# A nanobody against nucleoid-associated protein A2290_00525

The binder covers a largely hydrophobic surface on A2290_00525, a nucleoid-associated protein from Saganbacteria. Two helical stretches and the flexible-looking C-terminal tail make up this surface. All structures and outcomes here come from computer prediction, and none has been measured.

Target sequence: MVFGNLGNMGNMMKQAMEMQKNLKRIKDELKHARYDSEEGGVSVVVNGDMEIQEIKIPTGIDERRLEDTVKKAVNKALKKAKDDAAGKLKNITGGMSIPGLT

Starting nanobody: QVQLVESGGGLVQAGGSLRLSCAASGSVDLLLSMGWYRQAPGKQRELVAAITSGGRTNYADSVKGRFTISRDNAKNTVYLQMNSLKPGDTAVYYCNLGGISDYTLVTYWGQGTQVTVSS

Co-folded model of the target and the binder:
């Protein structure tokens, strides 16, 4: 009885394809997004794939604190990236139904 | 990478009750919806009930008022409380889960649990 279910399945498949298209768009946006941070003069840029794009360390920085400062800057940039990704996924998935599970 | 473990099926007299459980194990980034389908011999698989992560429910007309779906998001588990069971509810019940893994829609099916309602 394929034809009896095609109407609902067709609409659900269309919704699933649109959601997948939106997820791909968000993934591409996040990959190209830049999230910057600064800590103790050290600046870091990451993208939405959690890849570090840039680390700048100024001359004259206190070497005794350098490792901790870089760690803090990296984690701060990564937190911005994680928060933005979570927000985007929340916006797209609010009210969403997976095919057959509305 | 997700496995669905169904439990709670069995044989019950008409008018009786059963509670189905389905626990998802493994990892998925975001669970969006969970639910139950059923398939009786010689019939197509049909939706019974579904629930979204926000708690919105959807029921087949044939089970409204008798079945209640709920979920425990902390345990990634969905429950189906089936009351006032009728012989027509006899079927294999399948857990279904929809979610997102690595920005991709994913769906998973359980192996099924038999529910038999005798007169």
């Amino acid at each position: 009885m394929v034809f009896g279910n095609l109407g609902n399945m067709g609409n659900m498949m269309k919704q699933a394809m649109e959601m997948q298209k939106n997820l791909k768009r968000i993934k591409d946006e996040l990959k190209h997004a830049r999230y910057d941070s600064e800590e103790g003069g050290v600046s870091v840029v990451v993208n939405g794939d959690m890849e570090i794009q840039e680390i700048k360390i100024p001359t004259g920085i206190d070497e005794r604190r350098l490792e901790d400062t870089v760690k803090k800057a990296v984690n701060k940039a990564l937190k911005k990236a994680k928060d933005d990704a979570a927000g985007k996924l929340k916006n797209i998935t609010g009210g969403m139904s997976i095919p057959g599970l509305t | 990478q997700v496995q669905l473990v169904e439990s709670g099926g069995g044989l019950v007299q008409a008018g009786g009750s059963l509670r189905l459980s389905c626990a998802a194990s493994g990892s998925v980034d975001l669970l969006l919806s969970m639910g139950w389908y059923r398939q009786a011999p010689g019939k197509q698989r049909e939706l019974v009930a579904a629930i979204t992560s926000g708690g919105r429910t959807n029921y087949a007309d044939s089970v409204k008022g008798r079945f209640t779906i709920s979920r425990d998001n902390a345990k990634n588990t969905v429950y189906l409380q089936m009351n006032s069971l009728k012989p027509g509810d006899t079927a294999v019940y399948y857990c279904n889960l929809g979610g997102i893994s690595d920005y991709t829609l994913v769906t998973y099916w359980g192996q099924g649990t038999q529910v038999t309602v005798s007169s």

Residues are numbered sequentially along each chain, without an antibody numbering scheme. At the start, the binder's CDR3 lies against the target's helical residues A16 to L30 and L89, while CDR1 and CDR2 reach toward target T93, G95 and I98. This design is the first current lead, and each step edits whichever design holds that place.

## 1. M34F + T57Q

Neither binder M34, in CDR1, nor T57, in CDR2, makes a steady contact with the target. Compared with the current lead, the pair produces much looser predicted binding and is dropped.

The variant has no reliable pose, and lost contacts cannot explain why. Position 34 usually points into a nanobody's core, so phenylalanine might disturb the loops from underneath.

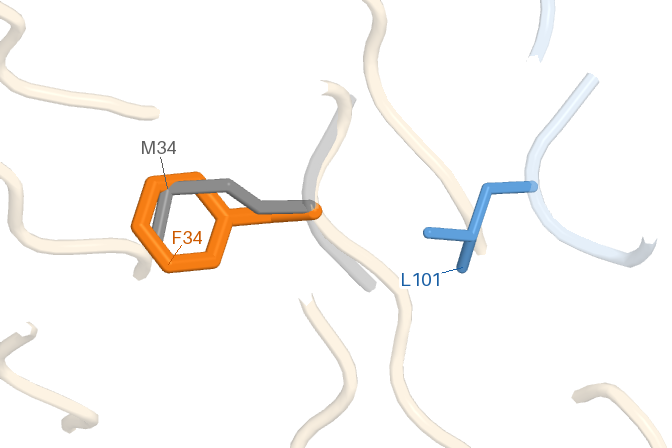
M34F near target L101, with the variant overlaid on the earlier pose; in close-ups the old side chain is gray, the new one orange and target residues blue. Each close-up shows one of several predicted models, with close polar atoms joined by dashes; the text follows the consensus of the predictions, so the two can differ.

## 2. A50N + Y103W

Binder A50, in CDR2, grazes target T102. Y103, in CDR3, packs against target K27, L30 and L89, and its backbone hydrogen-bonds to Q20. The edits render the binder stickier in the model, and this becomes the current lead.

The pose shifts. W103 keeps the tyrosine's contacts and adds target L23 and I26, while N50 only brushes target L101. The larger ring plausibly fills the hydrophobic space between the helices better, though the two edits are not tested separately.

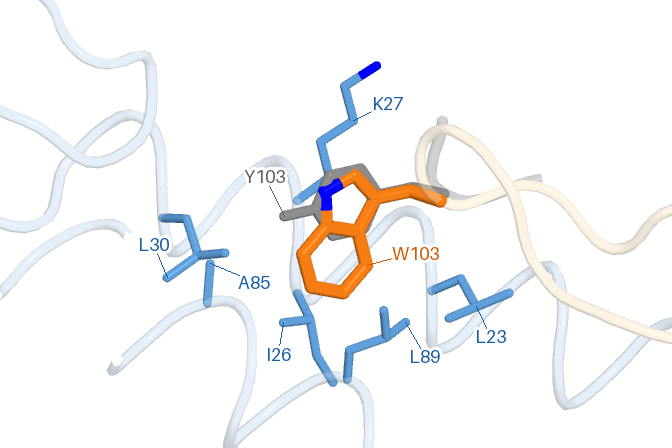
Y103W among target L23, I26, K27, L30, A85 and L89.

## 3. Y59F + D102Y + L105G

Binder Y59, in CDR2, has no steady contact. In CDR3, D102 forms a salt bridge with target K27, and L105 rests on target A16, M19, Q20, L23 and L101, with a backbone hydrogen bond to Q20. The variant's predicted affinity sinks far below the current lead's, so the lead stays.

No dependable pose emerges. Tyrosine cannot supply the salt bridge's charge, and glycine removes a well-packed side chain. Either loss could be responsible.

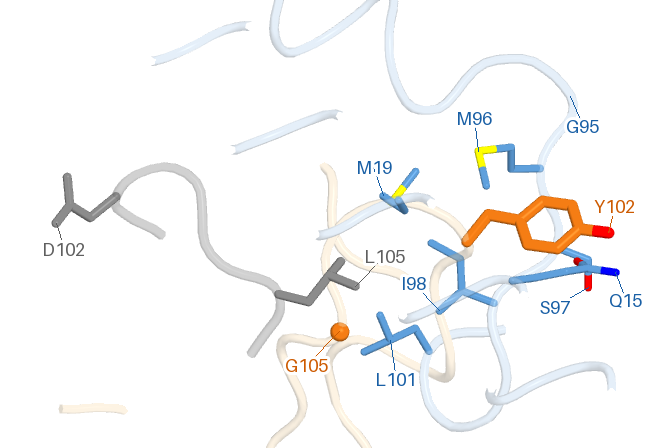
D102Y and L105G overlaid on the earlier pose, with target residues including Q15, M19, I98 and L101.

## 4. L30E + L32P + G98D

In the binder's CDR1, L30 packs against target L89 and T93, and L32 against target T93 and L101. G98, in CDR3, skims target L101. Together the edits produce looser predicted binding and are set aside.

In a shifted pose, E30 keeps only target L89, P32 just reaches L101, and D98 makes only glancing contacts. Binder S33 gains packing and a hydrogen bond with target G100, but this apparently cannot repay the lost leucine packing.

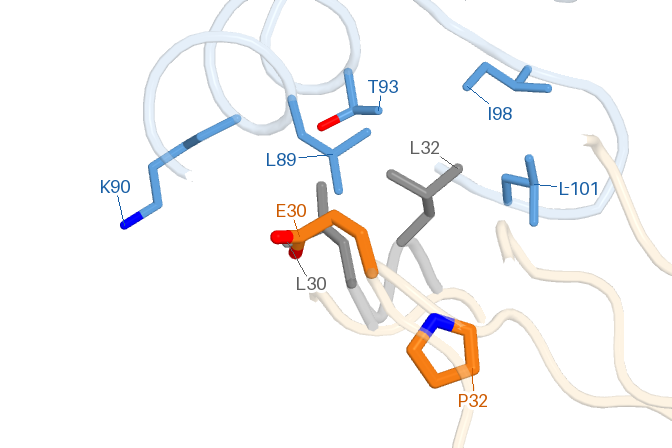
L30E and L32P beside target L89, K90, T93, I98 and L101.

## 5. I100F + L105I

Binder I100, in CDR3, lies against target L23 and L89, and L105 covers the patch around target M19. These edits make the binder far less sticky in the prediction, and neither is kept.

The model cannot place the variant with confidence. Both replacements are hydrophobic, which suggests that shape matters too: phenylalanine adds bulk, and isoleucine branches closer to the backbone than leucine does.

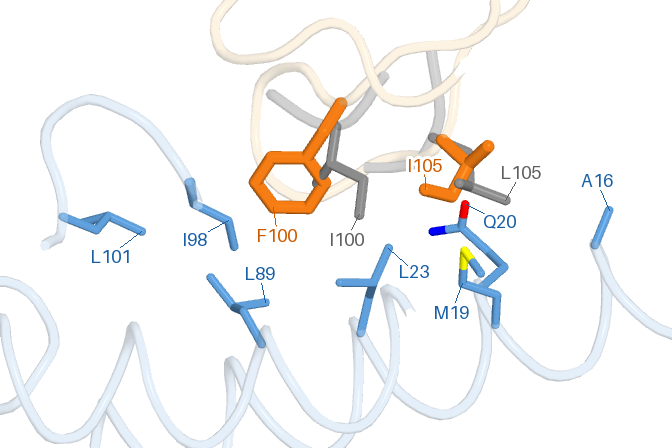
L105I and I100F with target A16, M19, Q20, L23, L89, I98 and L101.

## 6. S33L + W103L

Binder S33, in CDR1, lightly touches target L101 and T102, while W103 spans target L23, I26, K27, L30 and L89. Predicted affinity falls far below that of the current lead, which stands.

There is no trustworthy pose to inspect. Leucine probably covers too little of the tryptophan's site, although extra bulk at binder position 33 may also hurt.

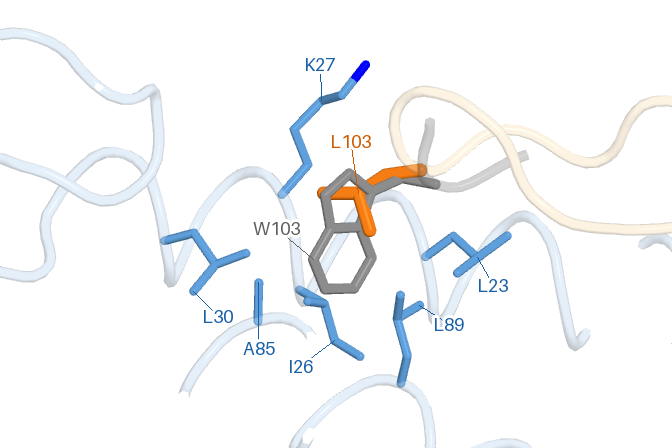
W103L facing target L23, I26, K27, L30, A85 and L89.

## 7. L30S + L105T

Binder L30 sits on target L89 and T93, and L105 on target A16, M19, Q20, L23 and L101. Relative to the current lead, the pair yields much weaker predicted binding and is discarded.

The prediction settles on no clear pose. Both edits put a small hydroxyl-bearing residue where leucine met a mostly nonpolar surface, likely reducing hydrophobic burial.

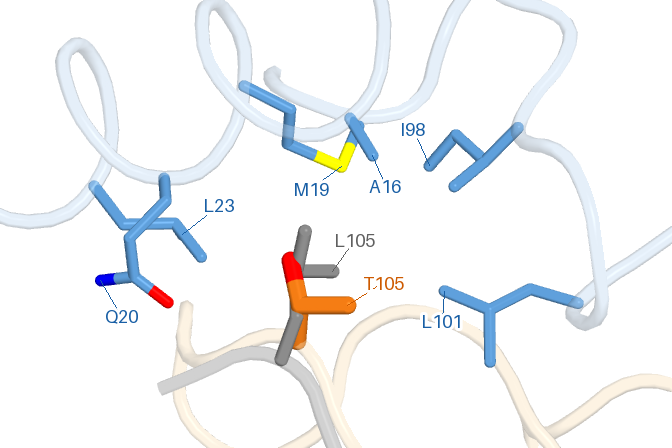
L105T overlaid on the earlier pose, near target A16, M19, Q20, L23, I98 and L101.

## 8. N50E + G98H

Binder N50 and G98 each make only a glancing contact with target L101. The edits leave the binder stickier in the model, and the variant takes over as the current lead.

The pose shifts, and binder L32 loses target T93. H98 now packs against target F3, near the N-terminus, while E50 merely grazes target V2. A ring where there was no side chain is a plausible source of the gain, but it is not tested alone.

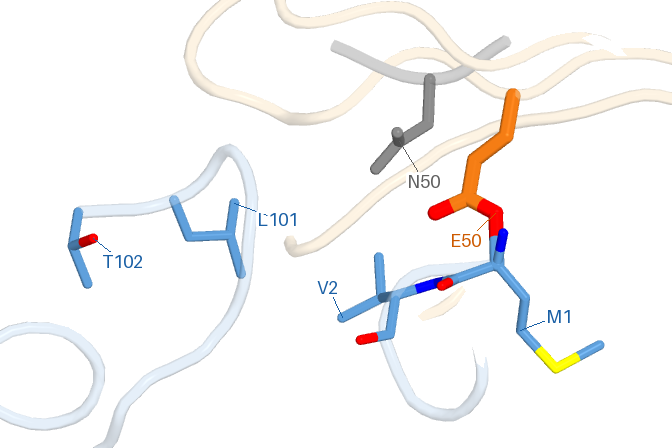
N50E with target M1, V2, L101 and T102.

## 9. L32S + N58M + L105F

Binder L32 now packs against target F3 and L101, and N58, in CDR2, has no steady partner. L105 contacts target F3, A16, M19, Q20 and L23. The variant's computed affinity drops far beneath the current lead's, and it is not carried forward.

The binder adopts a different pose. M58 finds target V2, G4 and N5, but S32 loses its contacts. F105 keeps the backbone bond to target Q20 yet no longer packs against Q20 or L23, suggesting that a ring fits here less well than leucine.

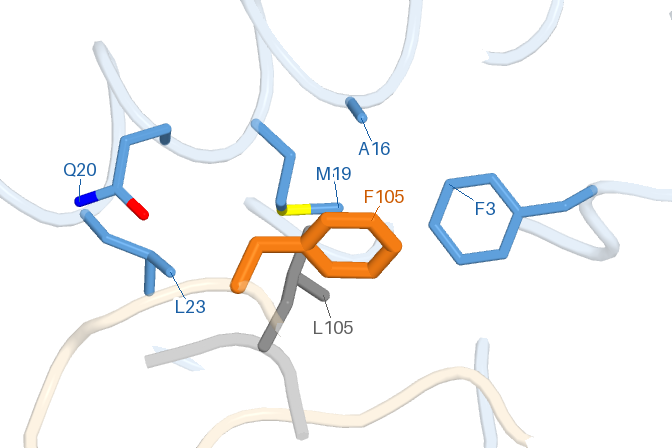
L105F against target F3, A16, M19, Q20 and L23.

## 10. H98F + W103F

Binder H98 rests on target F3, and W103 now reaches target A85 and K88 as well as its earlier partners. The two edits produce looser predicted binding, so the current lead is unchanged.

F98 still packs against target F3, but F103 loses A85 and K88. The smaller ring's shorter reach is a likely cause, though losing histidine's polar groups could also contribute.

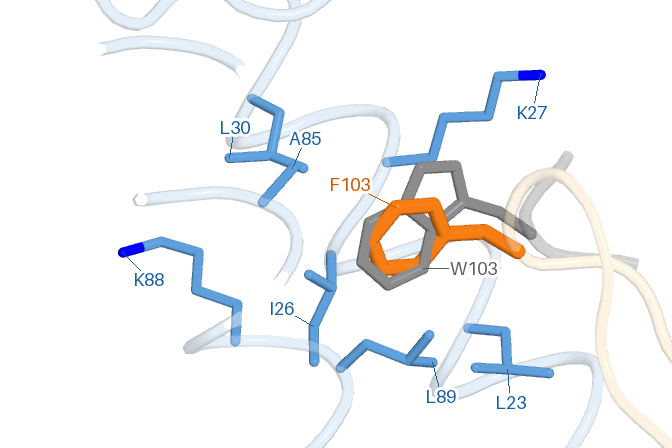
W103F among target L23, I26, K27, L30, A85, K88 and L89.

## 11. D102T + W103K + T104E

In CDR3, binder D102 pairs with target K27, W103 lies between the helices, and T104 brushes target Q20 and L23. The edits render the binder much less sticky in the model and are dropped.

No convincing pose is found. Threonine gives up the salt bridge, and lysine brings a positive charge into a hydrophobic site beside target K27. Both look costly, and the glutamate's share is unknown.

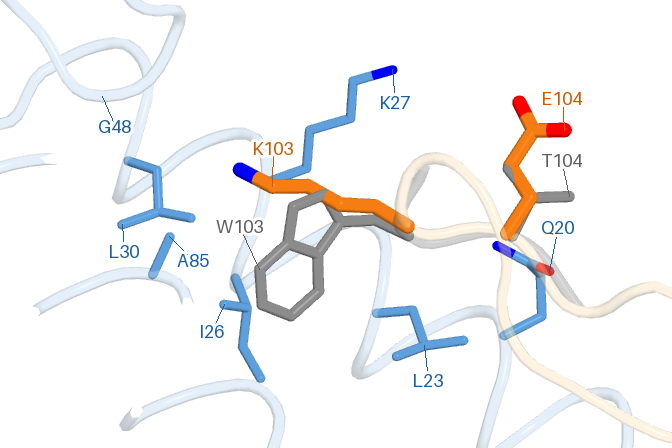
W103K and T104E overlaid on the earlier pose, with target residues including Q20, L23, K27 and L30.

## 12. L30Y + S53N

Binder L30 packs against target L89, while S53, in CDR2, has no steady contact. The variant's expected affinity slips below the current lead's, and the lead holds.

The pose shifts. Y30 keeps target L89 and adds packing and a hydrogen bond with T93, which binder L32 also regains. N53 finds no partner, and W103 loses target K88. The contacts do not clearly explain the decline, so gaining some is no guarantee of a better prediction.

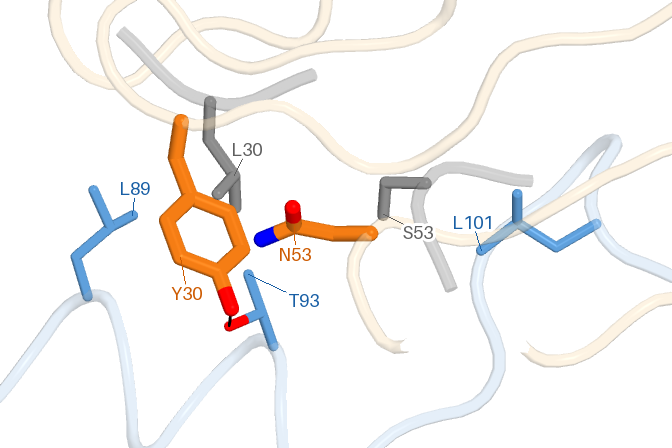
L30Y and S53N with target L89, T93 and L101.

## 13. L32Q + R56L + W103F

Binder L32 lies on target F3 and L101, R56 in CDR2 skims target P99 and G100, and W103 bridges the helices. Against the current lead, this set gives far looser predicted binding and is not kept.

In a shifted pose, Q32 trades its partners for target I98, L56 has no steady contact, and F103 again loses target A85 and K88. Binder L30 gains target T93, and L105 gains target I98. The drop is larger than in step 10, which also has W103F, hinting that L32Q or R56L adds a cost.

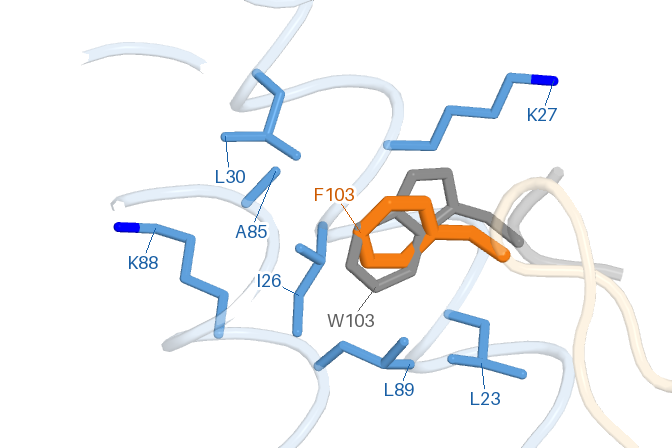
W103F beside target L23, I26, K27, L30, A85, K88 and L89.

## 14. L32F + N58Y + I100L

Binder L32 contacts target F3 and L101, N58 has no steady partner, and I100 packs against target L23 and L89. The edits make the binder far less sticky in the prediction, and the current lead remains.

With no reliable pose, the cause is uncertain. The new rings may crowd the interface, or position 100 may prefer branching near the backbone, which both leucine and the phenylalanine of step 5 lack.

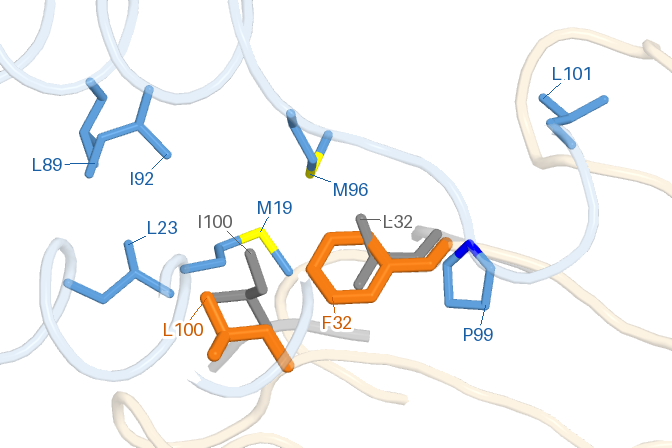
L32F and I100L with target residues including M19, L23, L89, I92 and L101.

## 15. E50N + T52N + I100V

In CDR2, binder E50 grazes target V2, and T52 packs against target G100 and L101. I100 sits on target L23 and L89. The variant's predicted affinity rises above the current lead's, making it the new lead.

The pose shifts, and binder W103 loses target K88. V100 keeps both of isoleucine's partners, N50 packs against target G100, and N52 packs against target T102 and hydrogen-bonds to its backbone. Binder S33 and H98 gain hydrogen bonds to the backbone of target L101 and G100, respectively. A tail's exposed backbone suits such polar partners, so this network may explain the gain, though no single edit can be credited.

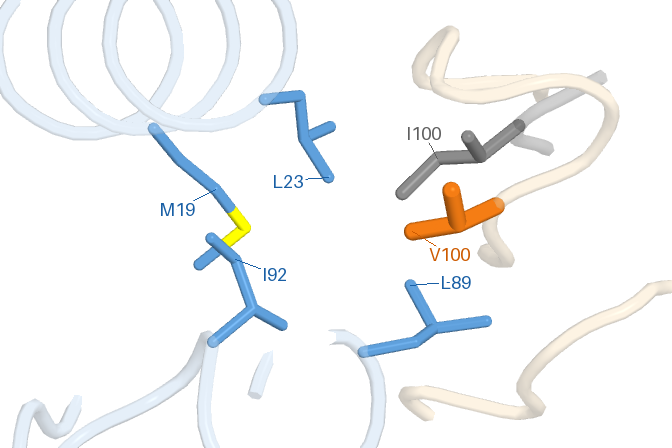
I100V near target M19, L23, L89 and I92.

## 16. S101D + T107S

In CDR3, binder S101 has no steady contact, and T107 just touches target F3. The pair produces about the same predicted binding as the current lead, which is retained.

Neither new residue holds a steady contact, although binder L47 gains packing against target G100. Both edited positions seem peripheral, which would explain their tolerance of these changes.

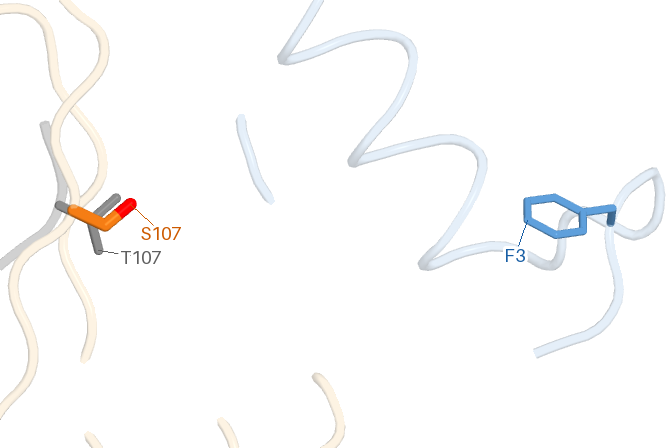
T107S near target F3.

## What this target wants from a binder

The best design comes from step 15 and carries A50N + T52N + G98H + I100V + Y103W relative to the start. Its predicted binding is far stronger than the starting design's, though the modelled interface is only moderately confident.

Final nanobody: QVQLVESGGGLVQAGGSLRLSCAASGSVDLLLSMGWYRQAPGKQRELVANINSGGRTNYADSVKGRFTISRDNAKNTVYLQMNSLKPGDTAVYYCNLHGVSDWTLVTYWGQGTQVTVSS

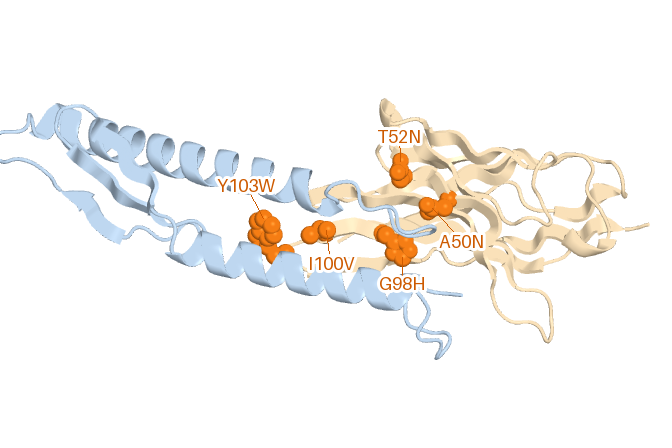
The whole final complex, with the target pale blue, the binder pale orange and side chains that differ from the start as orange spheres.

The predictions favor a hydrophobic CDR3 against the target's helices. Binder position 103 does best with tryptophan, covering target L23, I26, K27, L30, A85 and L89. Position 105 favors leucine against target A16, M19, Q20 and L23, and both positions hydrogen-bond to Q20 through their backbone. Position 100 suits valine or isoleucine against target L23 and L89. Beside these, binder D102 supplies a negative charge for target K27, and binder L30 packs against target L89.

Along the target's tail, the predictions favor hydrogen-bonding side chains. Binder S33, N52, R56 and H98 bond to the backbone of target G100 to T102, with R56 also bonding to target S97 and N50 packing against G100. At the target's N-terminus, binder H98 covers F3, and framework residues R45 and W109 cover V2.

The predictions argue against shrinking or charging binder position 103, placing leucine or phenylalanine at 100, removing the charge at 102, or replacing the leucines at 30, 32 and 105. Every step combines edits, so these preferences are inferences from groups of changes.